# Nanobody designs against a halobacterial universal stress protein

Target, universal stress protein from Halobacteria: MYDAILCPTDGSAGSAAATEQACGLAALTGARVHALFVVDEGIAGADEWDVVVEREEARGERALYAVAEAAAARGVECELHLRRGRPHEEILDAAADYGVDLIAMGTHGRTGIGRFIAAGSVAERVVRYSELPVLTAHVGE

Starting nanobody, numbered sequentially along the chain: QLQLVESGGGLVQAGGSMRLSCAASRNIWFYRVGWHRQAPGKQRELVAKIFGDDPDYADSVKGRFTISRDNTKNTVYLQMNSLKVEDTAVYYCAAYDIKEDETYWGQGTQVTVSS

This is the structural model for those sequences.
């Protein structure tokens, strides 16, 4: 059914929930997982750019490591990717570049809020513009 | 307990190429892995690092050196092209375990670039 699943992560509980669903599905189907963290180009002004980017890269490494741990726990192959750009654009480009057939996303980047995809959010834009199936997950209660 | 073994160093003429290998004793795909070098009388400096598929390079080697990894062989490579005499140094492989906040080092391999 699926050969490769893209798991964008921002380190949030929402993305972790999507990762758990994706890894479960990957274990059942024999798919591999592509974990992706995107450093958002809009996060800092020019004066602070280098420091903010380094901090976000370090945060991204930890978030990607967490996806790798989730995949390893289920015997799922995982590749780790770090990109820089606009999150929804990089997610869609990565899906094409890595040849995935499913994108798994959290419905929001914050814990415990809402069961709806927020307008203008990264997840909403990916769902809107993706030509691939998008699995969405939220933090369970 | 992670062991790193560098190989591929030696003598090369300026303008030449050389490929270094760093073999790990176990799976290192969780790690940030890098190459550092130390020239005589100088401090050890970062040359290149890689996490996942995201490489990063010191300005002095950008465009000439390429870091890559083969996770099936637990090995990280440094391809060095257009070598200069100032690239002469002992090259060390390092692996940083993000979870344990620990760095593991190899014993180093000598690279000598002659004019």
């Amino acid at each position: 059914m699926y050969d490769a699943i893209l798991c964008p992560t921002d380190g949030s509980a929402g993305s972790a929930a999507a990762t758990e669903q994706a890894c479960g599905l990957a274990a059942l189907t024999g798919a591999r997982v592509h974990a992706l963290f995107v450093v958002d180009e809009g996060i800092a002004g020019a004066d602070e750019w280098d420091v903010v980017v380094e901090r976000e890269e370090a945060r991204g490494e930890r978030a990607l490591y967490a996806v790798a741990e989730a995949a390893a726990a289920r015997g799922v192959e995982c590749e780790l990717h770090l990109r820089r750009g606009r999150p929804h654009e990089e997610i869609l480009d990565a899906a094409a570049d890595y040849g995935v057939d499913l994108i798994a996303m959290g419905t929001h980047g914050r814990t415990g809020i809402g069961r709806f995809i927020a307008a203008g959010s990264v997840a909403e834009r990916v769902v809107r513009y993706s030509e691939l199936p998008v699995l969405t997950a939220h933090v369970g209660e | 307990q992670l062991q790193l073994v560098e190989s591929g160093g030696g003598l090369v003429q300026a303008g030449g190429s050389m490929r270094l290998s760093c073999a790990a004793s176990r799976n290192i795909w969780f790690y940030r892995v890098g190459w550092h070098r130390q020239a005589p009388g100088k401090q050890r400096e970062l040359v290149a690092k890689i996490f996942g598929d995201d490489p990063d390079y010191a300005d002095s080697v950008k465009g000439r050196f390429t870091i890559s990894r083969d996770n099936t062989k637990n090995t990280v490579y440094l391809q060095m092209n257009s070598l200069k005499v100032e690239d002469t140094a002992v090259y060390y492989c390092a692996a940083y375990d993000i979870k344990e906040d620990e760095t593991y080092w190899g014993q180093g391999t000598q690279v000598t670039v002659s004019s």

All structures and outcomes here are computed rather than measured, so each verdict on binding is a prediction drawn from a modeled interface.

## CDR2 beside the target's strand

G52N, in the binder's CDR2, scores below the starting design. Binder Gly52 only grazes target Leu80, and the asparagine variant cannot be placed reliably on the target, so it has no contacts to compare. There may be little room for a side chain here.

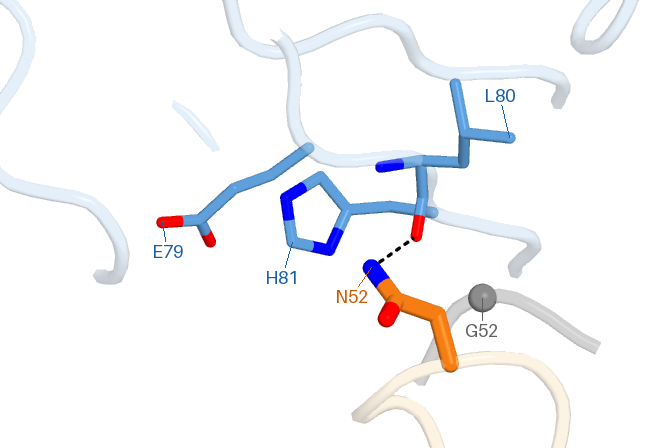
G52N near target Glu79, Leu80 and His81, with the old residue in gray, the new one in orange and target residues in blue. Each close-up shows one of several predicted models, with close polar atoms joined by dashes; the text follows the consensus of the predictions, so the two can differ.

F51N, one position earlier, also scores below the start. The binder's Phe51 ring rests against target Glu61, Leu64 and Leu80. Modeling gives no dependable arrangement for the variant, but a small polar amide is probably a poor match for this largely hydrophobic patch.

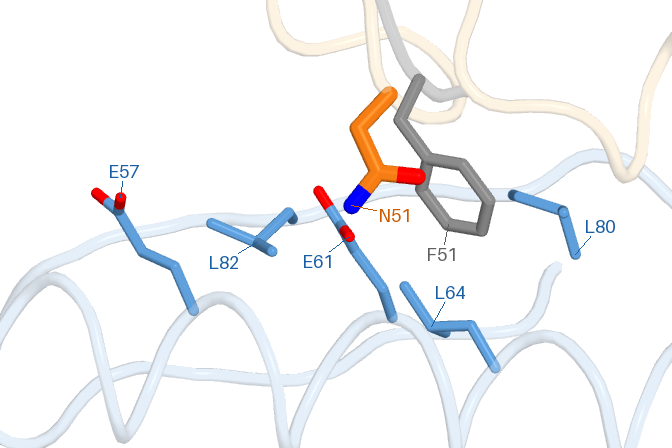
F51N laid onto the earlier design's pose, with target Glu61, Leu64 and Leu80.

With D54Y in CDR2, the design scores above the start and becomes the best design so far. Binder Asp54 touches target Leu82 and forms a salt bridge with Arg84. Tyrosine gives up that bridge but lies against both residues, and it reaches target Glu57 with a hydrogen bond. A broad ring with a polar tip seems to suit this mixed surface better than a short acid.

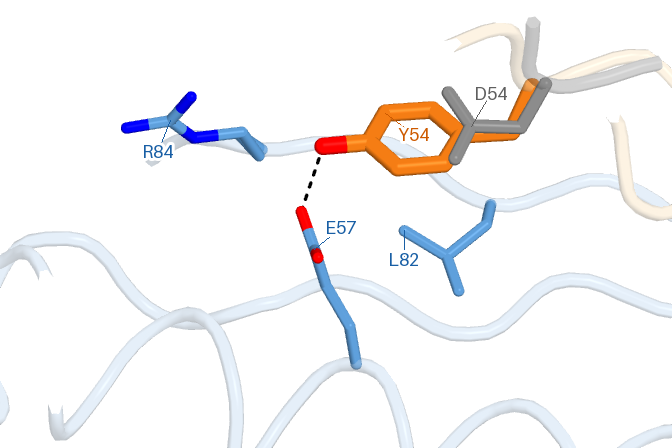
D54Y with target Glu57, Leu82 and Arg84.

## CDR1 at the start of the strand

Adding W29K in CDR1 gives a design that scores far above D54Y alone, and the substitution is kept. Binder Trp29 simply leans on target Cys78. Lysine instead donates a hydrogen bond to that residue's backbone and forms a salt bridge with target Glu79, while binder Phe30 gains contact with target Leu80. The gain likely comes from trading bulk for well-matched polar interactions.

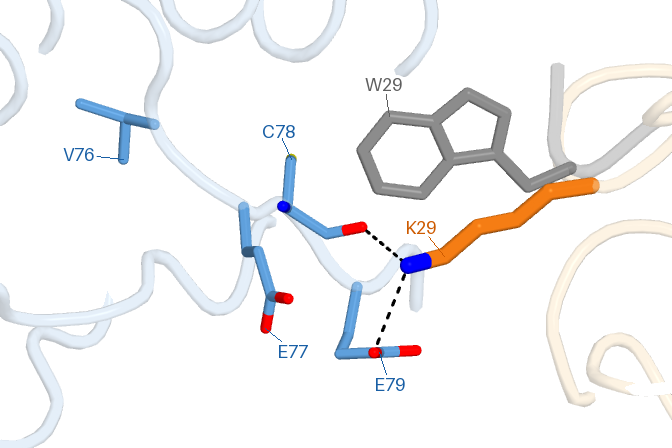
W29K with target Val76, Glu77, Cys78 and Glu79.

## CDR2 and CDR1 between the acidic helix and the strand

The CDR2 substitution D56R scores above W29K/D54Y, making W29K/D54Y/D56R the best design so far. Binder Asp56 holds a negative charge close to target Glu57. Arginine replaces that likely repulsion with salt bridges to target Glu54 and Glu57, hydrogen-bonds to the Glu48 backbone and lies against Trp49.

Binder Leu46 and Lys49 also come into contact with target Trp49, and Lys49 pairs with target Glu54. Reversing the charge appears to let this side of the nanobody settle against the acidic helix and adjoining loop.

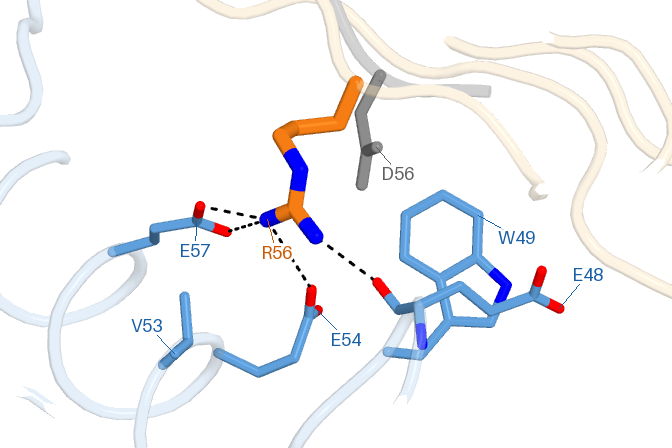
D56R with target Glu48, Trp49, Glu54 and Glu57.

G52L in CDR2 scores below the best design so far. Leucine makes fuller contact with target Leu80 than glycine does, but binder Lys29 loses its bonds to target Cys78 and Glu79. Binder Phe51 also leaves target Leu64, and binder Arg56 ends up near the like charge of target Arg84. Together with G52N, this suggests that added bulk at position 52 disturbs the wider fit.

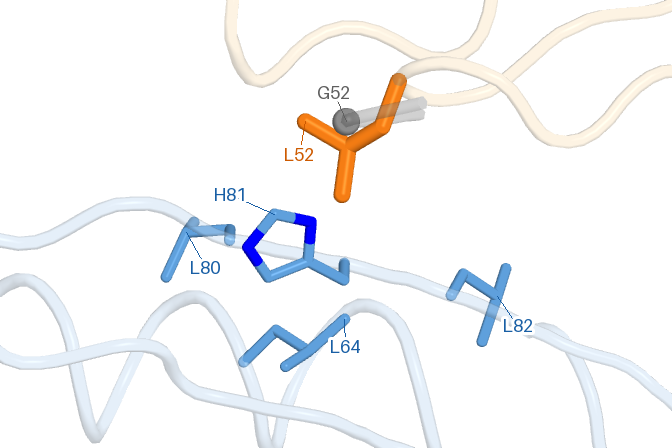
G52L with target Leu64, Leu80, His81 and Leu82.

In CDR1, R32H puts the design below the best so far. Binder Arg32 lies along target Glu61 and forms a salt bridge with it, whereas the shorter, mostly neutral histidine keeps contact through a hydrogen bond. Binder Arg56 also loses its bridge to target Glu54, and binder Ile98 parts from target Arg62. A hydrogen bond apparently cannot stand in for the positive charge.

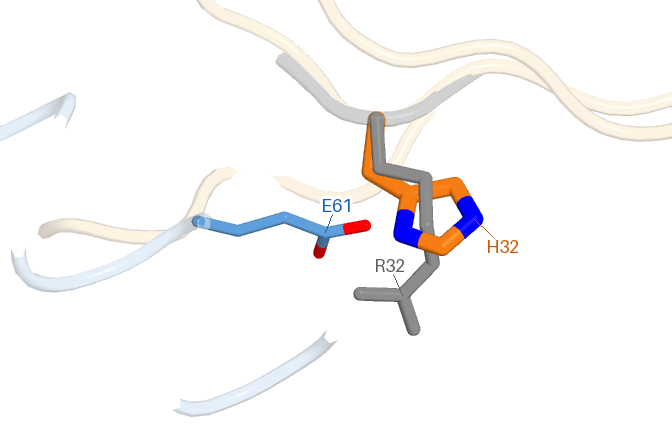
R32H with target Glu61.

## The end of CDR2 and the target's Trp49 loop

A58L scores about level with the best design so far and is not carried forward. Alanine and leucine at this binder position both touch target Trp49. The larger side chain finds no new partner, which may be why the extra hydrophobic surface makes little difference.

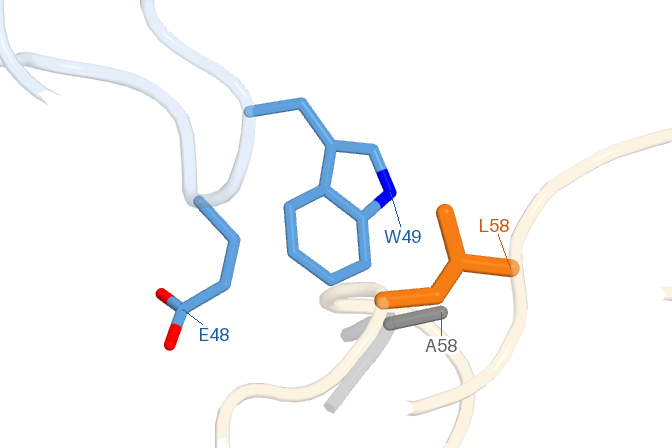
A58L with target Glu48 and Trp49.

A58K, at the same position, likewise scores about the same. Lysine keeps the contact with target Trp49 and adds a salt bridge to target Glu48. A charge pair on a loop may barely repay the cost of shedding water and restraining flexible side chains, though the contacts alone do not settle this. The binder retains Ala58.

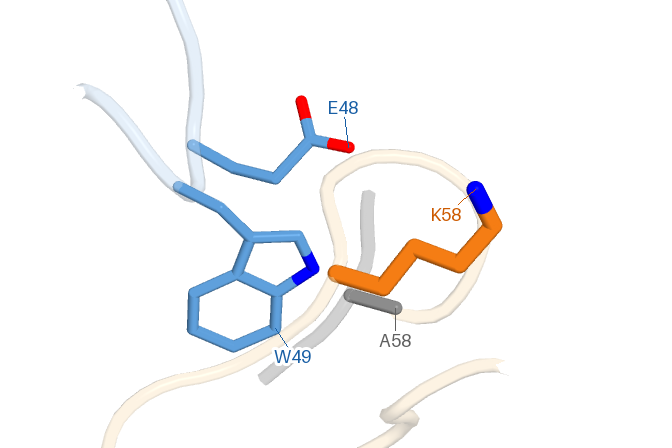
A58K with target Glu48 and Trp49.

Next door, Y57F scores on a par with the best design so far, and tyrosine stays. Binder Tyr57 only brushes target Glu48 and Trp49, and phenylalanine keeps a glancing contact with Trp49. The hydroxyl seems to contribute little at this edge of the interface.

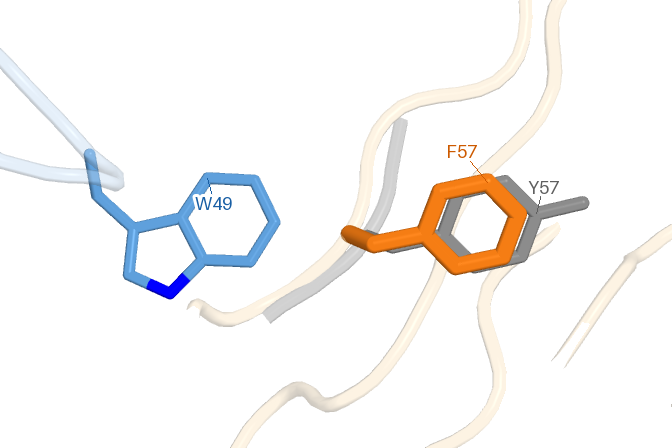
Y57F with target Trp49.

## CDR2 across the middle of the site

The F51V design scores far below the best design so far. Valine still touches target Glu61 but does not reach Leu64 or Leu80 as phenylalanine does. Binder Leu46 and Lys49 also lose target Trp49, and Lys49 loses its bridge to target Glu54. Since both valine and asparagine fall short, position 51 probably needs the ring's size as well as its hydrophobicity.

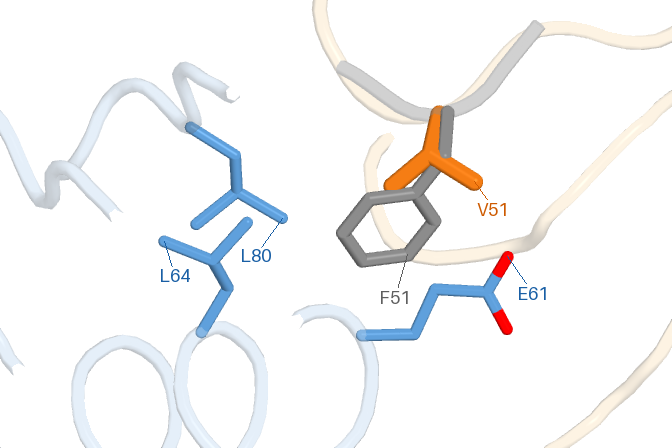
F51V with target Glu61, Leu64 and Leu80.

R56L scores below the best design so far. Leucine only skims target Glu57, giving up arginine's salt bridges, its backbone hydrogen bond and its contact with target Trp49. Binder Leu46 and Lys49 come away from that tryptophan too. The benefit of D56R therefore seems to go beyond removing an acid, with the long, positive side chain contributing in its own right.

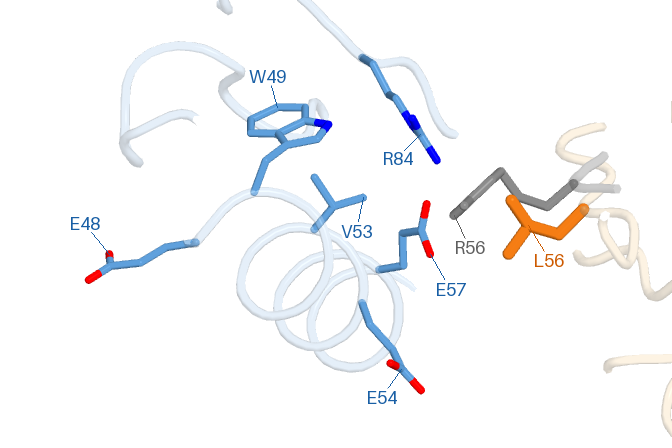
R56L with target Glu48, Trp49, Glu54 and Glu57.

With D53I, the design falls far below the best so far. Binder Asp53 sits against target His81 and hydrogen-bonds to it and to the backbone of target Leu82. Isoleucine's side chain can form neither bond and makes only faint contact with target Leu80 and His81, while binder Leu46 and Lys49 again lose target Trp49. The aspartate likely holds CDR2 in position along the strand.

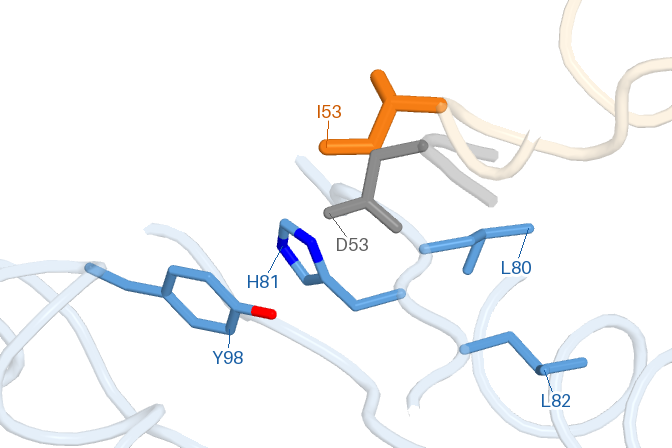
D53I with target Leu80, His81, Leu82 and Tyr98.

## CDR3 on the helix

K99I in CDR3 scores roughly even with the best design so far and is not adopted. Either side chain rests on target Tyr65, suggesting that lysine's hydrocarbon stem supplies this contact. Elsewhere, binder Lys29 gains contact with target Leu80 but loses its bridge to Glu79, and binder Arg56 loses its bridge to target Glu54. The contacts do not explain why these losses cost so little.

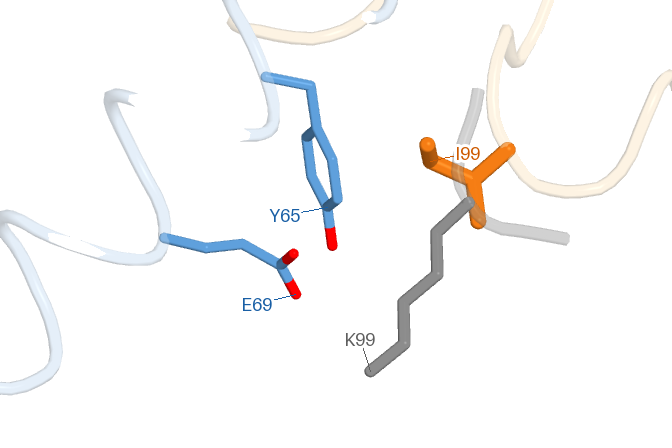
K99I with target Tyr65 and Glu69.

## Positions facing target Glu57 and Glu61

Y54K in CDR2 scores far below the best design so far. Lysine still touches target Leu82, but it loses tyrosine's hydrogen bond to target Glu57 and brings a positive charge near target Arg84. Binder Leu46 and Lys49 also lose target Trp49, and Lys49 no longer pairs with target Glu54. Repulsion and the missing ring probably both contribute.

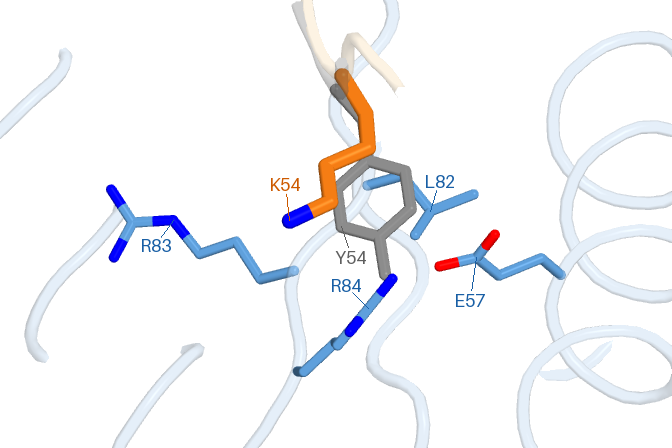
Y54K with target Glu57, Leu82, Arg83 and Arg84.

Y54R, at the same position, scores below the best design so far. Arginine forms a salt bridge with target Glu57 and keeps contact with Leu82. However, binder Lys49 loses its own bridge to that glutamate, and binder Lys49 and Arg56 both leave target Trp49. Tyrosine outscores aspartate, lysine and arginine here, perhaps because a neutral ring fits best between the target's oppositely charged Glu57 and Arg84.

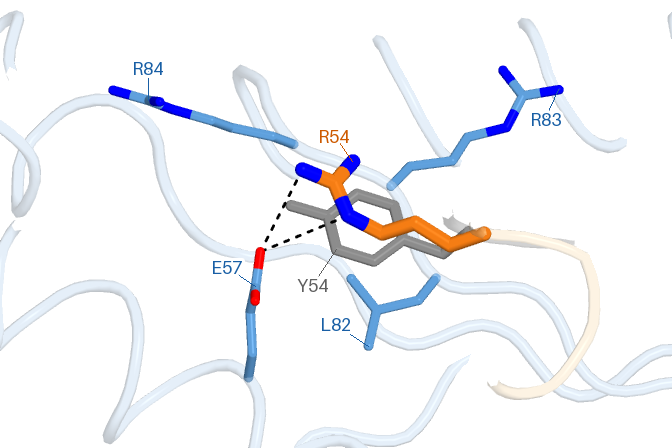
Y54R with target Glu57, Leu82, Arg83 and Arg84.

The CDR1 substitution R32D scores below the best design so far. Aspartate still touches target Glu61, but like charges now meet where arginine made a salt bridge. Binder Arg56 pairs with target Glu61 in place of Glu54, and binder Lys49 loses its bridge to target Glu57. As with R32H, the result points to a preference for positive charge at position 32.

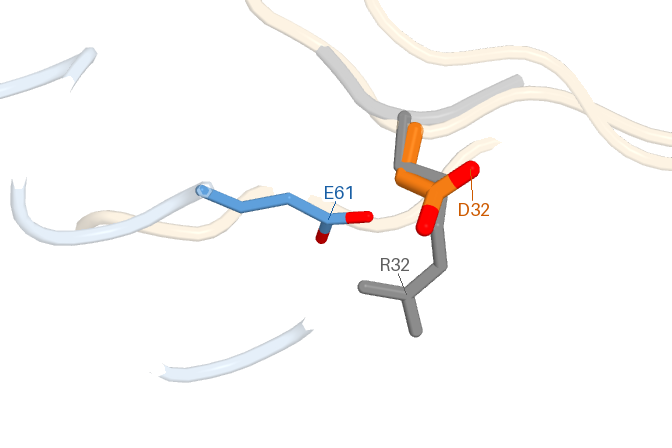
R32D with target Glu61.

## The whole interface

The best design overall is W29K/D54Y/D56R, which scores far above the start and has a confidently predicted interface.

Its sequence: QLQLVESGGGLVQAGGSMRLSCAASRNIKFYRVGWHRQAPGKQRELVAKIFGDYPRYADSVKGRFTISRDNTKNTVYLQMNSLKVEDTAVYYCAAYDIKEDETYWGQGTQVTVSS

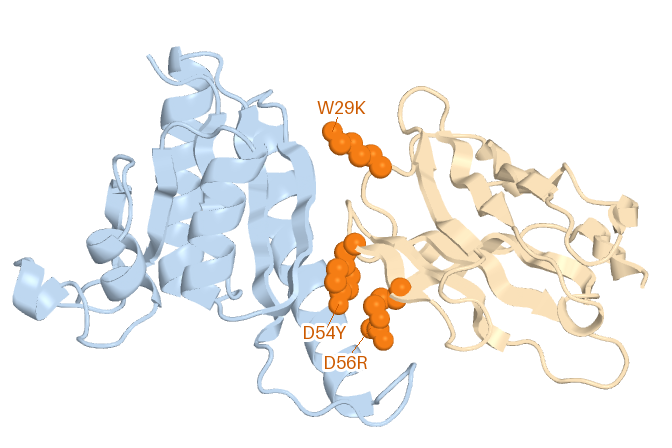
The final complex, with the target in pale blue, the binder in pale orange and the side chains of W29K/D54Y/D56R as orange spheres.

The predictions favor a binder that places long, positive side chains opposite the target's glutamates: Lys29 at target Glu79, Arg32 at target Glu61, and Arg56 at target Glu54 and Glu57. In the middle of CDR2, they favor a large hydrophobic ring at position 51 over target Leu64 and Leu80, glycine at 52, a hydrogen-bonding aspartate at 53 against the strand, and tyrosine at 54 spanning target Glu57 and Leu82. Binder Phe30, Leu46, Lys49, Asp59 and Ile98 also make modeled contacts, but no substitution tests them. Binder positions 57, 58 and 99 tolerate the substitutions tried without benefiting from them.

For predicted binding, the things to avoid in the binder are acids or the tested neutral replacements at 32 and 56, tryptophan at 29, a smaller side chain at 51, added bulk at 52, a hydrophobic replacement at 53 and a charge at 54.